The target is a bacterial AraC family transcriptional regulator.

Target sequence: MEGSNTYRIREAIEQIIHHYDKPLRIEELAEVASMSVSSFHRNFKEVTAMSPLQFQKLLRLQEARRLLLSESADAADVAFRIGYERASQFSREYSRMFGSPPRADIKRLKENFHFE

Starting binder, a nanobody numbered sequentially along its chain: QVQLQESGGGLVAAGGSLRLSCAASGNIAIFFVLGWYRQAPGKERELVASILVFGLTHYADSVKGRFTISRDNAKNTVYLAMASLKPEDTAVYYCAASTDRRSLLNTDDPKSYGYWGQGTQVTVSS

Backbone model:
């Protein structure tokens, strides 16, 4: 029972990682994991220590930070690419997670790194 | 072009302790996964410990309870505290990191890591 639930949750994790920029469909994820919605939430938190929505948010914001560091994309373009409908929402959630707005965070990170 | 550099290796008697450090030339906050691998002569490189961006850790069964991975973002450093060392822990230890979100599913696959240090030798004598 528990071993197959770990494998099943891994299937749902793959879907979230692959489609991180799209809205979560909890019923679809539960179906992928071959679980009821309530069982899916319980097992997902057991495996990842967070809810599916928290997990997606972390993926999105970490990917945004990576894109901003490695590309000459502006923050609004990155926000839309990772699935935010509004750049202002992206900036607020980014700041809550990392302690700084996107531009300030990236400026600080670039100033602390000399790759050459 | 983040570079990783290990230190803290050496010769230690069985039952002893060491702490390995991995200094990054760039900010380690950009990595989804940071980890320590080891490779003994004639063996495949194997995962020892990993730490995910949201704080979860994983350990190989052979080191669980004896080794602790941690990170200090302010110092751009990852640590591996090794206690109760055994001769079979003898290996070259490598720091590894990934910026690929898919590495969250494959922390024990060395192909999922794009950044590697030079390695530091740990030798445990009986």
């Amino acid at each position: 029972m528990e071993g197959s639930n770990t494998y099943r949750i891994r299937e749902a994790i793959e879907q979230i990682i692959h489609h991180y920029d799209k809205p979560l469909r909890i019923e679809e994820l539960a179906e992928v994991a071959s679980m009821s919605v309530s069982s899916f939430h319980r097992n997902f938190k057991e495996v990842t220590a967070m809810s599916p929505l928290q997990f997606q948010k972390l993926l999105r914001l970490q990917e945004a930070r990576r894109l901003l560091l490695s590309e000459s994309a502006d923050a609004a373009d990155v926000a839309f690419r990772i699935g935010y409908e509004r750049a202002s929402q992206f900036s607020r959630e980014y700041s809550r997670m990392f302690g700084s707005p996107p531009r300030a965070d990236i400026k600080r990170l670039k100033e602390n790194f000399h790759f050459e | 072009q983040v570079q990783l550099q290990e230190s803290g290796g050496g010769l230690v008697a069985a039952g002893g302790s060491l702490r390995l450090s991995c200094a990054a030339s760039g900010n380690i906050a950009i990595f989804f996964v940071l980890g320590w691998y080891r490779q003994a002569p004639g063996k495949e490189r194997e995962l020892v410990a990993s730490i995910l961006v949201f704080g979860l850790t994983h350990y190989a069964d052979s080191v669980k309870g004896r080794f602790t991975i941690s990170r200090d973002n302010a110092k751009n450093t990852v640590y591996l505290a090794m206690a109760s060392l055994k001769p079979e822990d003898t290996a070259v230890y490598y720091c590894a990191a990934s910026t690929d979100r898919r590495s969250l599913l494959n922390t024990d696959d060395p192909k999922s890591y794009g950044y590697w240090g030079q390695g530091t030798q740990v030798t445990v004598s009986s």

All structures and binding changes here are computational predictions, not measurements.

Problem: How does Asn27→Ser, in the binder's CDR1 loop, affect affinity for the target?

Solution: Predicted affinity increases. Asn27 rests against target Leu109 and Phe113, whereas the smaller serine only grazes Leu109. The backbones of binder Ile30 and Phe31 gain hydrogen bonds to target Gln62, and binder Phe32 meets target Leu59, so trimming the side chain may let the loop settle better. This design becomes the parent.

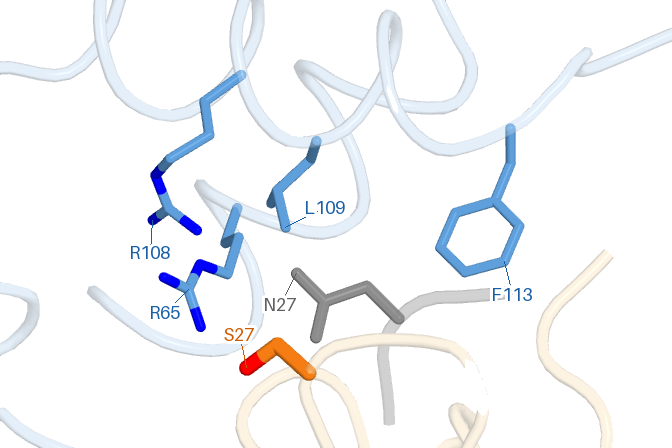
Asn27→Ser, with the old side chain in gray, the new one in orange, and target Arg65, Arg108, Leu109 and Phe113 in blue. In every panel, a dashed line is a polar contact in that particular model; the description keeps to bonds found in a majority of the models.

Problem: What consequence does Leu105→Gly, in CDR3, have for binding?

Solution: Modelled binding becomes much weaker. Leucine lies against target Glu14 and Ile17, and with glycine the binder cannot be placed reliably. Removing the side chain probably costs a hydrophobic anchor and loosens the loop. The parent stays.

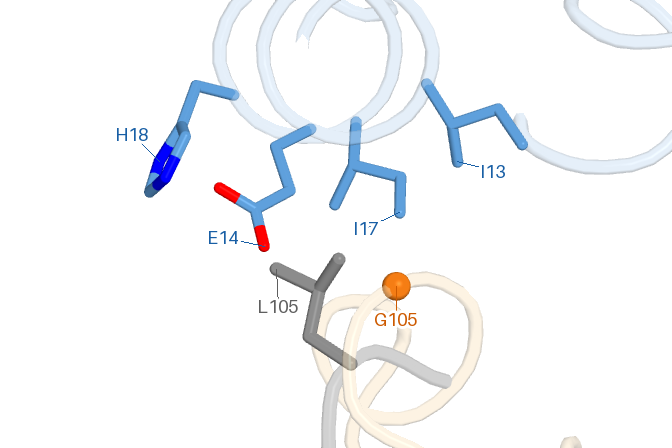
Leu105→Gly beside target Ile13, Glu14, Ile17 and His18.

Problem: Is the CDR3 variant Arg101→Val a weaker or stronger partner for the target?

Solution: Far weaker, the prediction suggests. Arg101 forms a salt bridge with target Glu63, hydrogen bonds to the Ile17 backbone and lies along Ile17 and Tyr20. Short, nonpolar valine cannot supply those polar links, and no dependable binding arrangement emerges. The substitution is dropped.

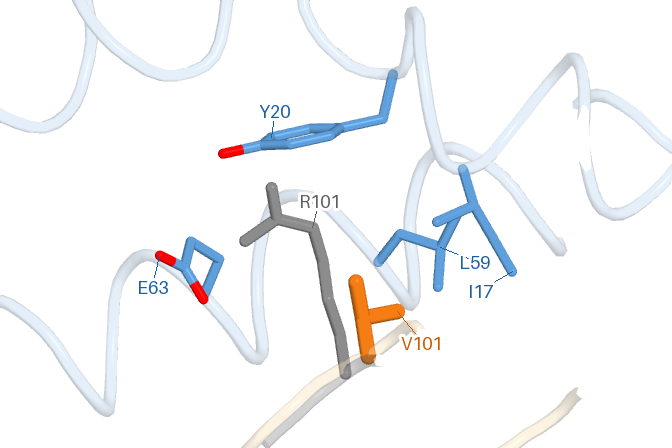
Arg101→Val with target Ile17, Tyr20, Leu59 and Glu63.

Problem: What effect does Ala29→Glu, in CDR1, have on affinity?

Solution: Computed affinity rises. Glutamate keeps alanine's backbone hydrogen bond to target Gln62, adds another to Arg65, and forms salt bridges with Arg65 and Arg108. This charge pairing appears to outweigh the loss of binder Phe31's backbone bond to target Gln62. This design is the new parent.

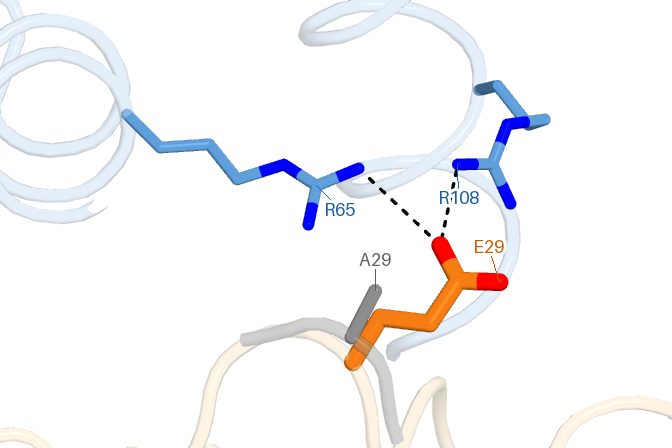
Ala29→Glu with target Arg65 and Arg108.

Problem: What does Phe54→Gln, in CDR2, do to binding?

Solution: Binding is predicted to strengthen. The phenyl ring contacts target Thr48, Met50 and Phe55, while glutamine lies against Met50 and Leu58 and hydrogen bonds to the Thr48 backbone. Elsewhere, binder Leu105 gains contact with target Ile13, and binder Leu104 leaves target Ile17. A slimmer, polar side chain may suit this spot better than a ring. Gln54 is carried forward.

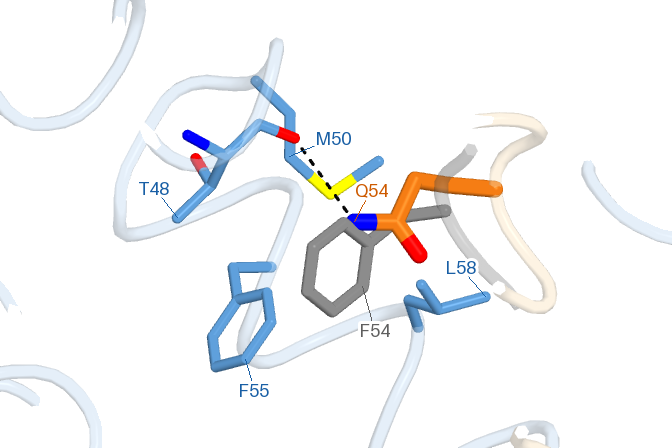
Phe54→Gln among target Thr48, Met50, Phe55 and Leu58.

Problem: Does Leu56→Ala, in CDR2, make a weaker or stronger partner?

Solution: A much weaker one, as modelled. Leucine leans on target Thr48, but alanine makes no lasting contact with the target, presumably because its methyl group cannot reach. Leu56 stays.

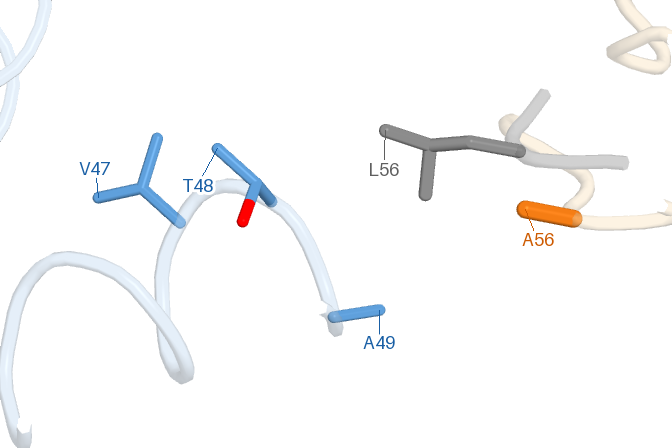
Leu56→Ala near target Val47, Thr48 and Ala49.

Problem: How does affinity respond to Glu29→Gln in CDR1?

Solution: Predicted affinity falls sharply. Glutamine preserves the backbone hydrogen bonds to target Gln62 and Arg65 and rests against Arg65, but the salt bridges to Arg65 and Arg108 vanish. Since the side chain hardly changes shape, the negative charge is probably what matters. The parent keeps Glu29.

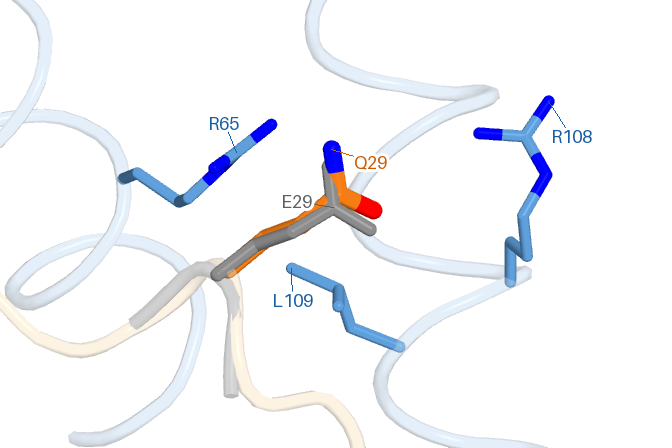
Glu29→Gln with target Arg65, Arg108 and Leu109.

Problem: What consequence does Leu52→Ile, in CDR2, have for binding?

Solution: Computed binding becomes weaker. Leucine has no consistent target contact, and isoleucine only brushes target Met50, so the contacts do not explain the loss. The parent is unchanged.

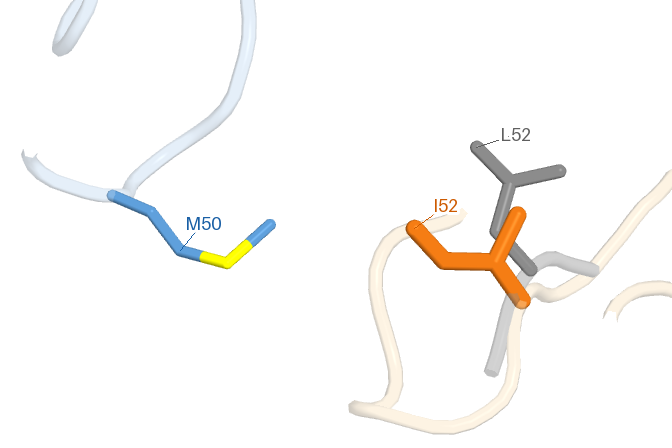
Leu52→Ile near target Met50.

Problem: Is the CDR1 variant Ser27→Asp a weaker or stronger partner?

Solution: Much weaker, by prediction. Serine skims target Leu109 and Asn112, whereas aspartate presses against Leu109 and Phe113, as the original asparagine did. Both larger polar residues fare worse than serine, suggesting that they fit this hydrophobic patch poorly, with a charge perhaps adding to the cost. Ser27 stays.

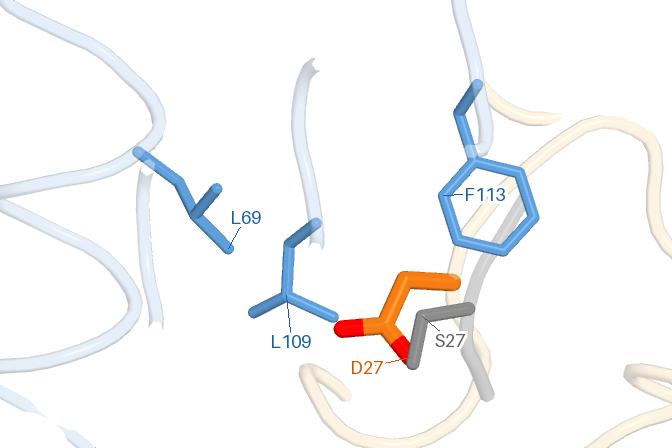
Ser27→Asp with target Leu69, Leu109 and Phe113.

Problem: What effect does Gly26→Asp, in CDR1, have on affinity?

Solution: There is no discernible effect on predicted affinity. Glycine lightly touches target Asn112, Phe113 and His114, and aspartate is just as loosely placed by His114 and Phe115. Contacts shuffle elsewhere without net benefit, including a move of binder Leu56 from target Thr48 to Ala49 and Met50. The parent keeps Gly26.

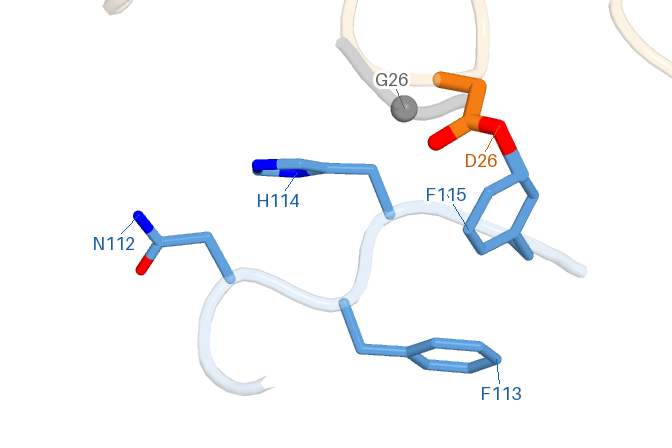
Gly26→Asp beside target Asn112, Phe113, His114 and Phe115.

Problem: What happens to binding with Leu105→Trp in CDR3?

Solution: Modelled binding weakens greatly. Leucine nestles among target Arg10, Ile13, Glu14 and Ile17, with its backbone hydrogen bonded to Arg10. Tryptophan still touches Arg10 and Ile13 and reaches Val47, but loses Glu14, Ile17 and the hydrogen bond. As glycine also fares badly, the site seems to need a medium-sized hydrophobic group. Leu105 stays.

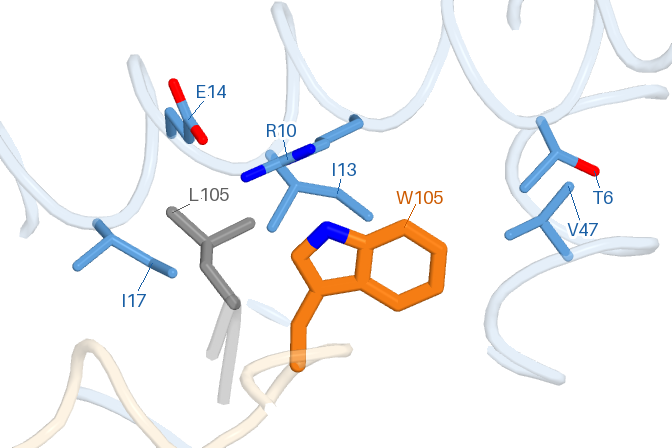
Leu105→Trp among target Arg10, Ile13, Glu14, Ile17 and Val47.

Problem: Does Glu29→Ala, in CDR1, give a weaker or stronger partner?

Solution: A far weaker one is predicted. Alanine touches target Arg65 and Leu109 and keeps its backbone bond to Gln62, but gives up the salt bridges and the backbone bond to Arg65. Binder Ile30 also loses its bond to target Gln62, and contacts gained elsewhere do not compensate. Like the glutamine design, this points to the value of charge. Glu29 is retained.

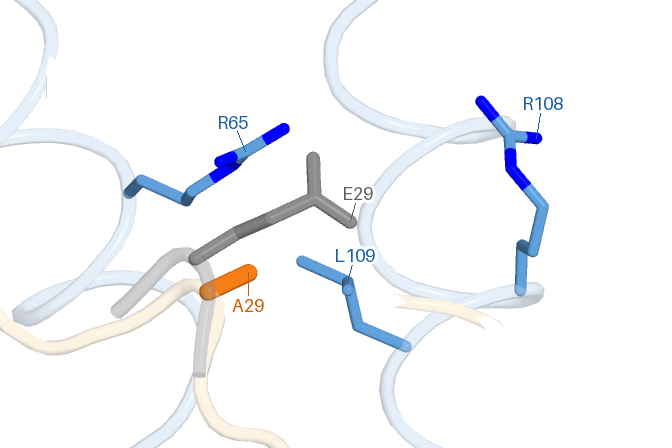
Glu29→Ala with target Arg65, Arg108 and Leu109.

Problem: How does Arg101→His, in CDR3, affect affinity?

Solution: Computed affinity drops steeply. Histidine still meets target Ile17 but loses the bond to its backbone, the Tyr20 contact and the Glu63 salt bridge. Like valine, it probably lacks the necessary reach and steady positive charge. The parent keeps Arg101.

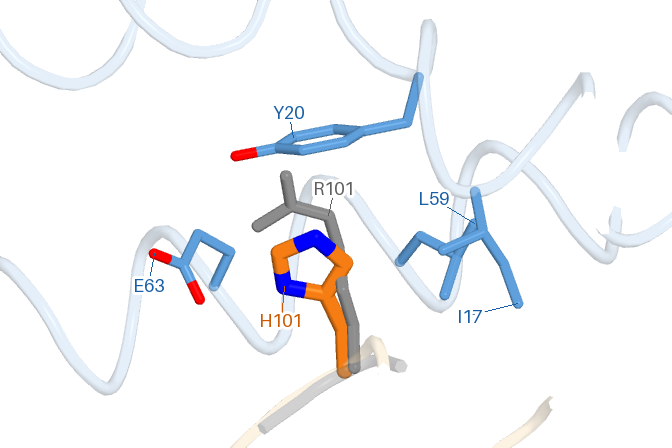
Arg101→His with target Ile17, Tyr20, Leu59 and Glu63.

Problem: What does Val53→Glu, in CDR2, do to binding?

Solution: Binding is expected to become much weaker. Valine sits against target Leu58, while glutamate merely brushes Gln62 and Arg65 without forming a salt bridge. Binder Ile30 also loses its backbone bond to target Gln62. The likely cost is trading a hydrophobic contact for an unpaired charge. Val53 stays.

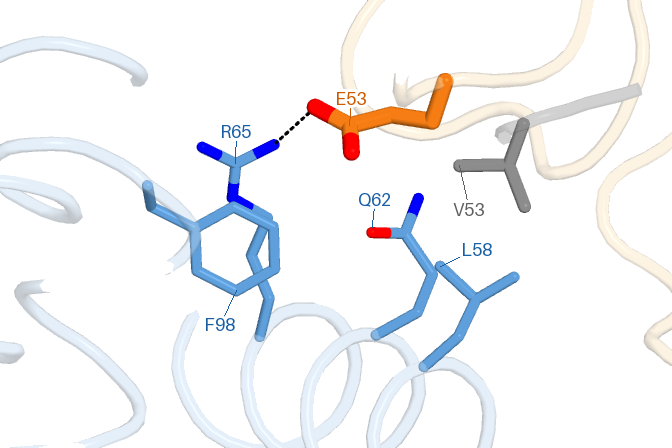
Val53→Glu near target Leu58, Gln62, Arg65 and Phe98.

Problem: Is the CDR3 variant Thr99→Asn a weaker or stronger partner?

Solution: Apparently neither, in the prediction. Both small polar side chains make only glancing contact with target Arg66, so little seems to be at stake. The parent keeps Thr99.

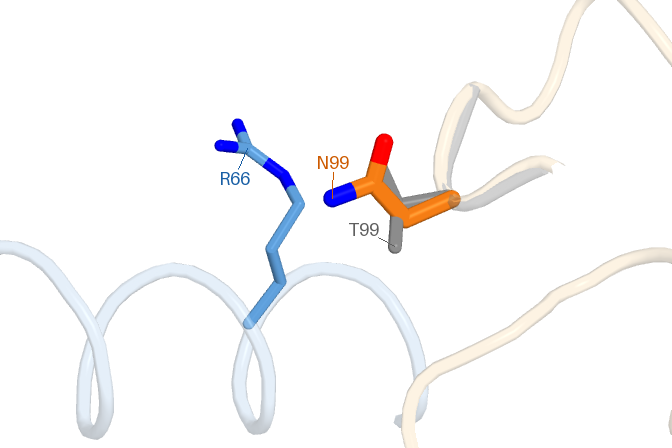
Thr99→Asn beside target Arg66.

Problem: What effect does Arg102→Tyr, in CDR3, have on affinity?

Solution: Predicted affinity is about the same. Arginine scarcely reaches target Ile17, whereas tyrosine lies against Ile17 and His18 and hydrogen bonds to His18. The contacts do not reveal why this closer fit brings no gain. The substitution is not kept.

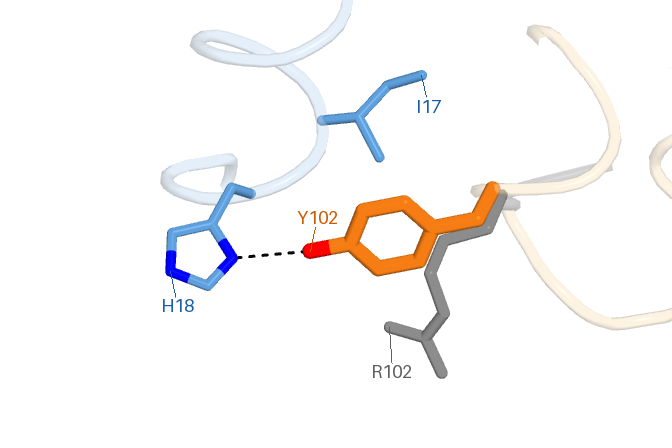
Arg102→Tyr with target Ile17 and His18.

Problem: What consequence does Gln54→Asn, in CDR2, have for binding?

Solution: Essentially none; modelled binding holds steady. The shorter amide keeps contact with target Leu58 but loses Met50 and the hydrogen bond to the Thr48 backbone, while contacts shift in all the binder's CDR loops. That bond therefore seems dispensable, and glutamine's earlier gain may owe more to replacing the ring with a smaller polar group. Gln54 stays.

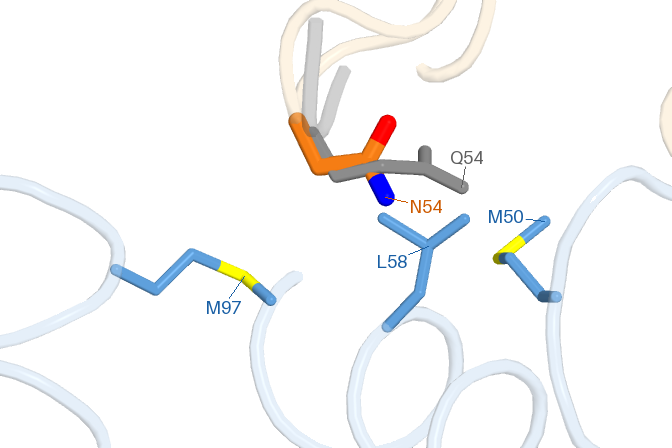
Gln54→Asn, with the old binder laid onto the new pose, near target Met50, Leu58 and Met97.

The best design combines Asn27→Ser, Ala29→Glu and Phe54→Gln. It is predicted to bind far better than the starting nanobody, and its interface is modelled with confidence.

Final sequence: QVQLQESGGGLVAAGGSLRLSCAASGSIEIFFVLGWYRQAPGKERELVASILVQGLTHYADSVKGRFTISRDNAKNTVYLAMASLKPEDTAVYYCAASTDRRSLLNTDDPKSYGYWGQGTQVTVSS

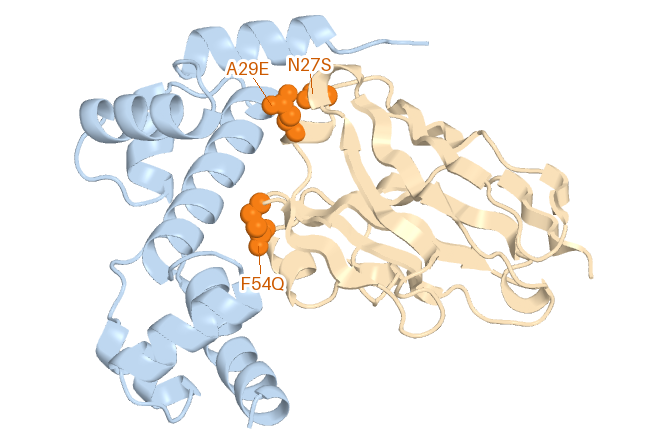
The whole final complex, with the target in pale blue, the binder in pale orange, and the side chains of binder Ser27, Glu29 and Gln54 as orange spheres.

The predictions favor a binder that engages this target with all three loops. In CDR1, position 29 needs a negative charge facing target Arg65 and Arg108. A small serine suits binder position 27, while the backbone of residues 29 to 31 hydrogen bonds to target Gln62.

In CDR2, the predictions favor hydrophobic side chains at 53 and 56, with valine against target Leu58 and leucine against target Thr48, and either amide over phenylalanine at 54. In CDR3, position 101 needs arginine's length and charge to span target Ile17, Tyr20 and Glu63, and position 105 needs leucine's moderate bulk against the target helix from Arg10 to Ile17.

The changes to avoid in the binder are neutralizing Glu29, shortening Leu56 or Arg101, making Leu105 much smaller or larger, placing an acid at 27 or 53, and swapping Leu52 for isoleucine. Positions 26, 99 and 102 tolerate the substitutions tried, but extra contact alone does not ensure better predicted binding.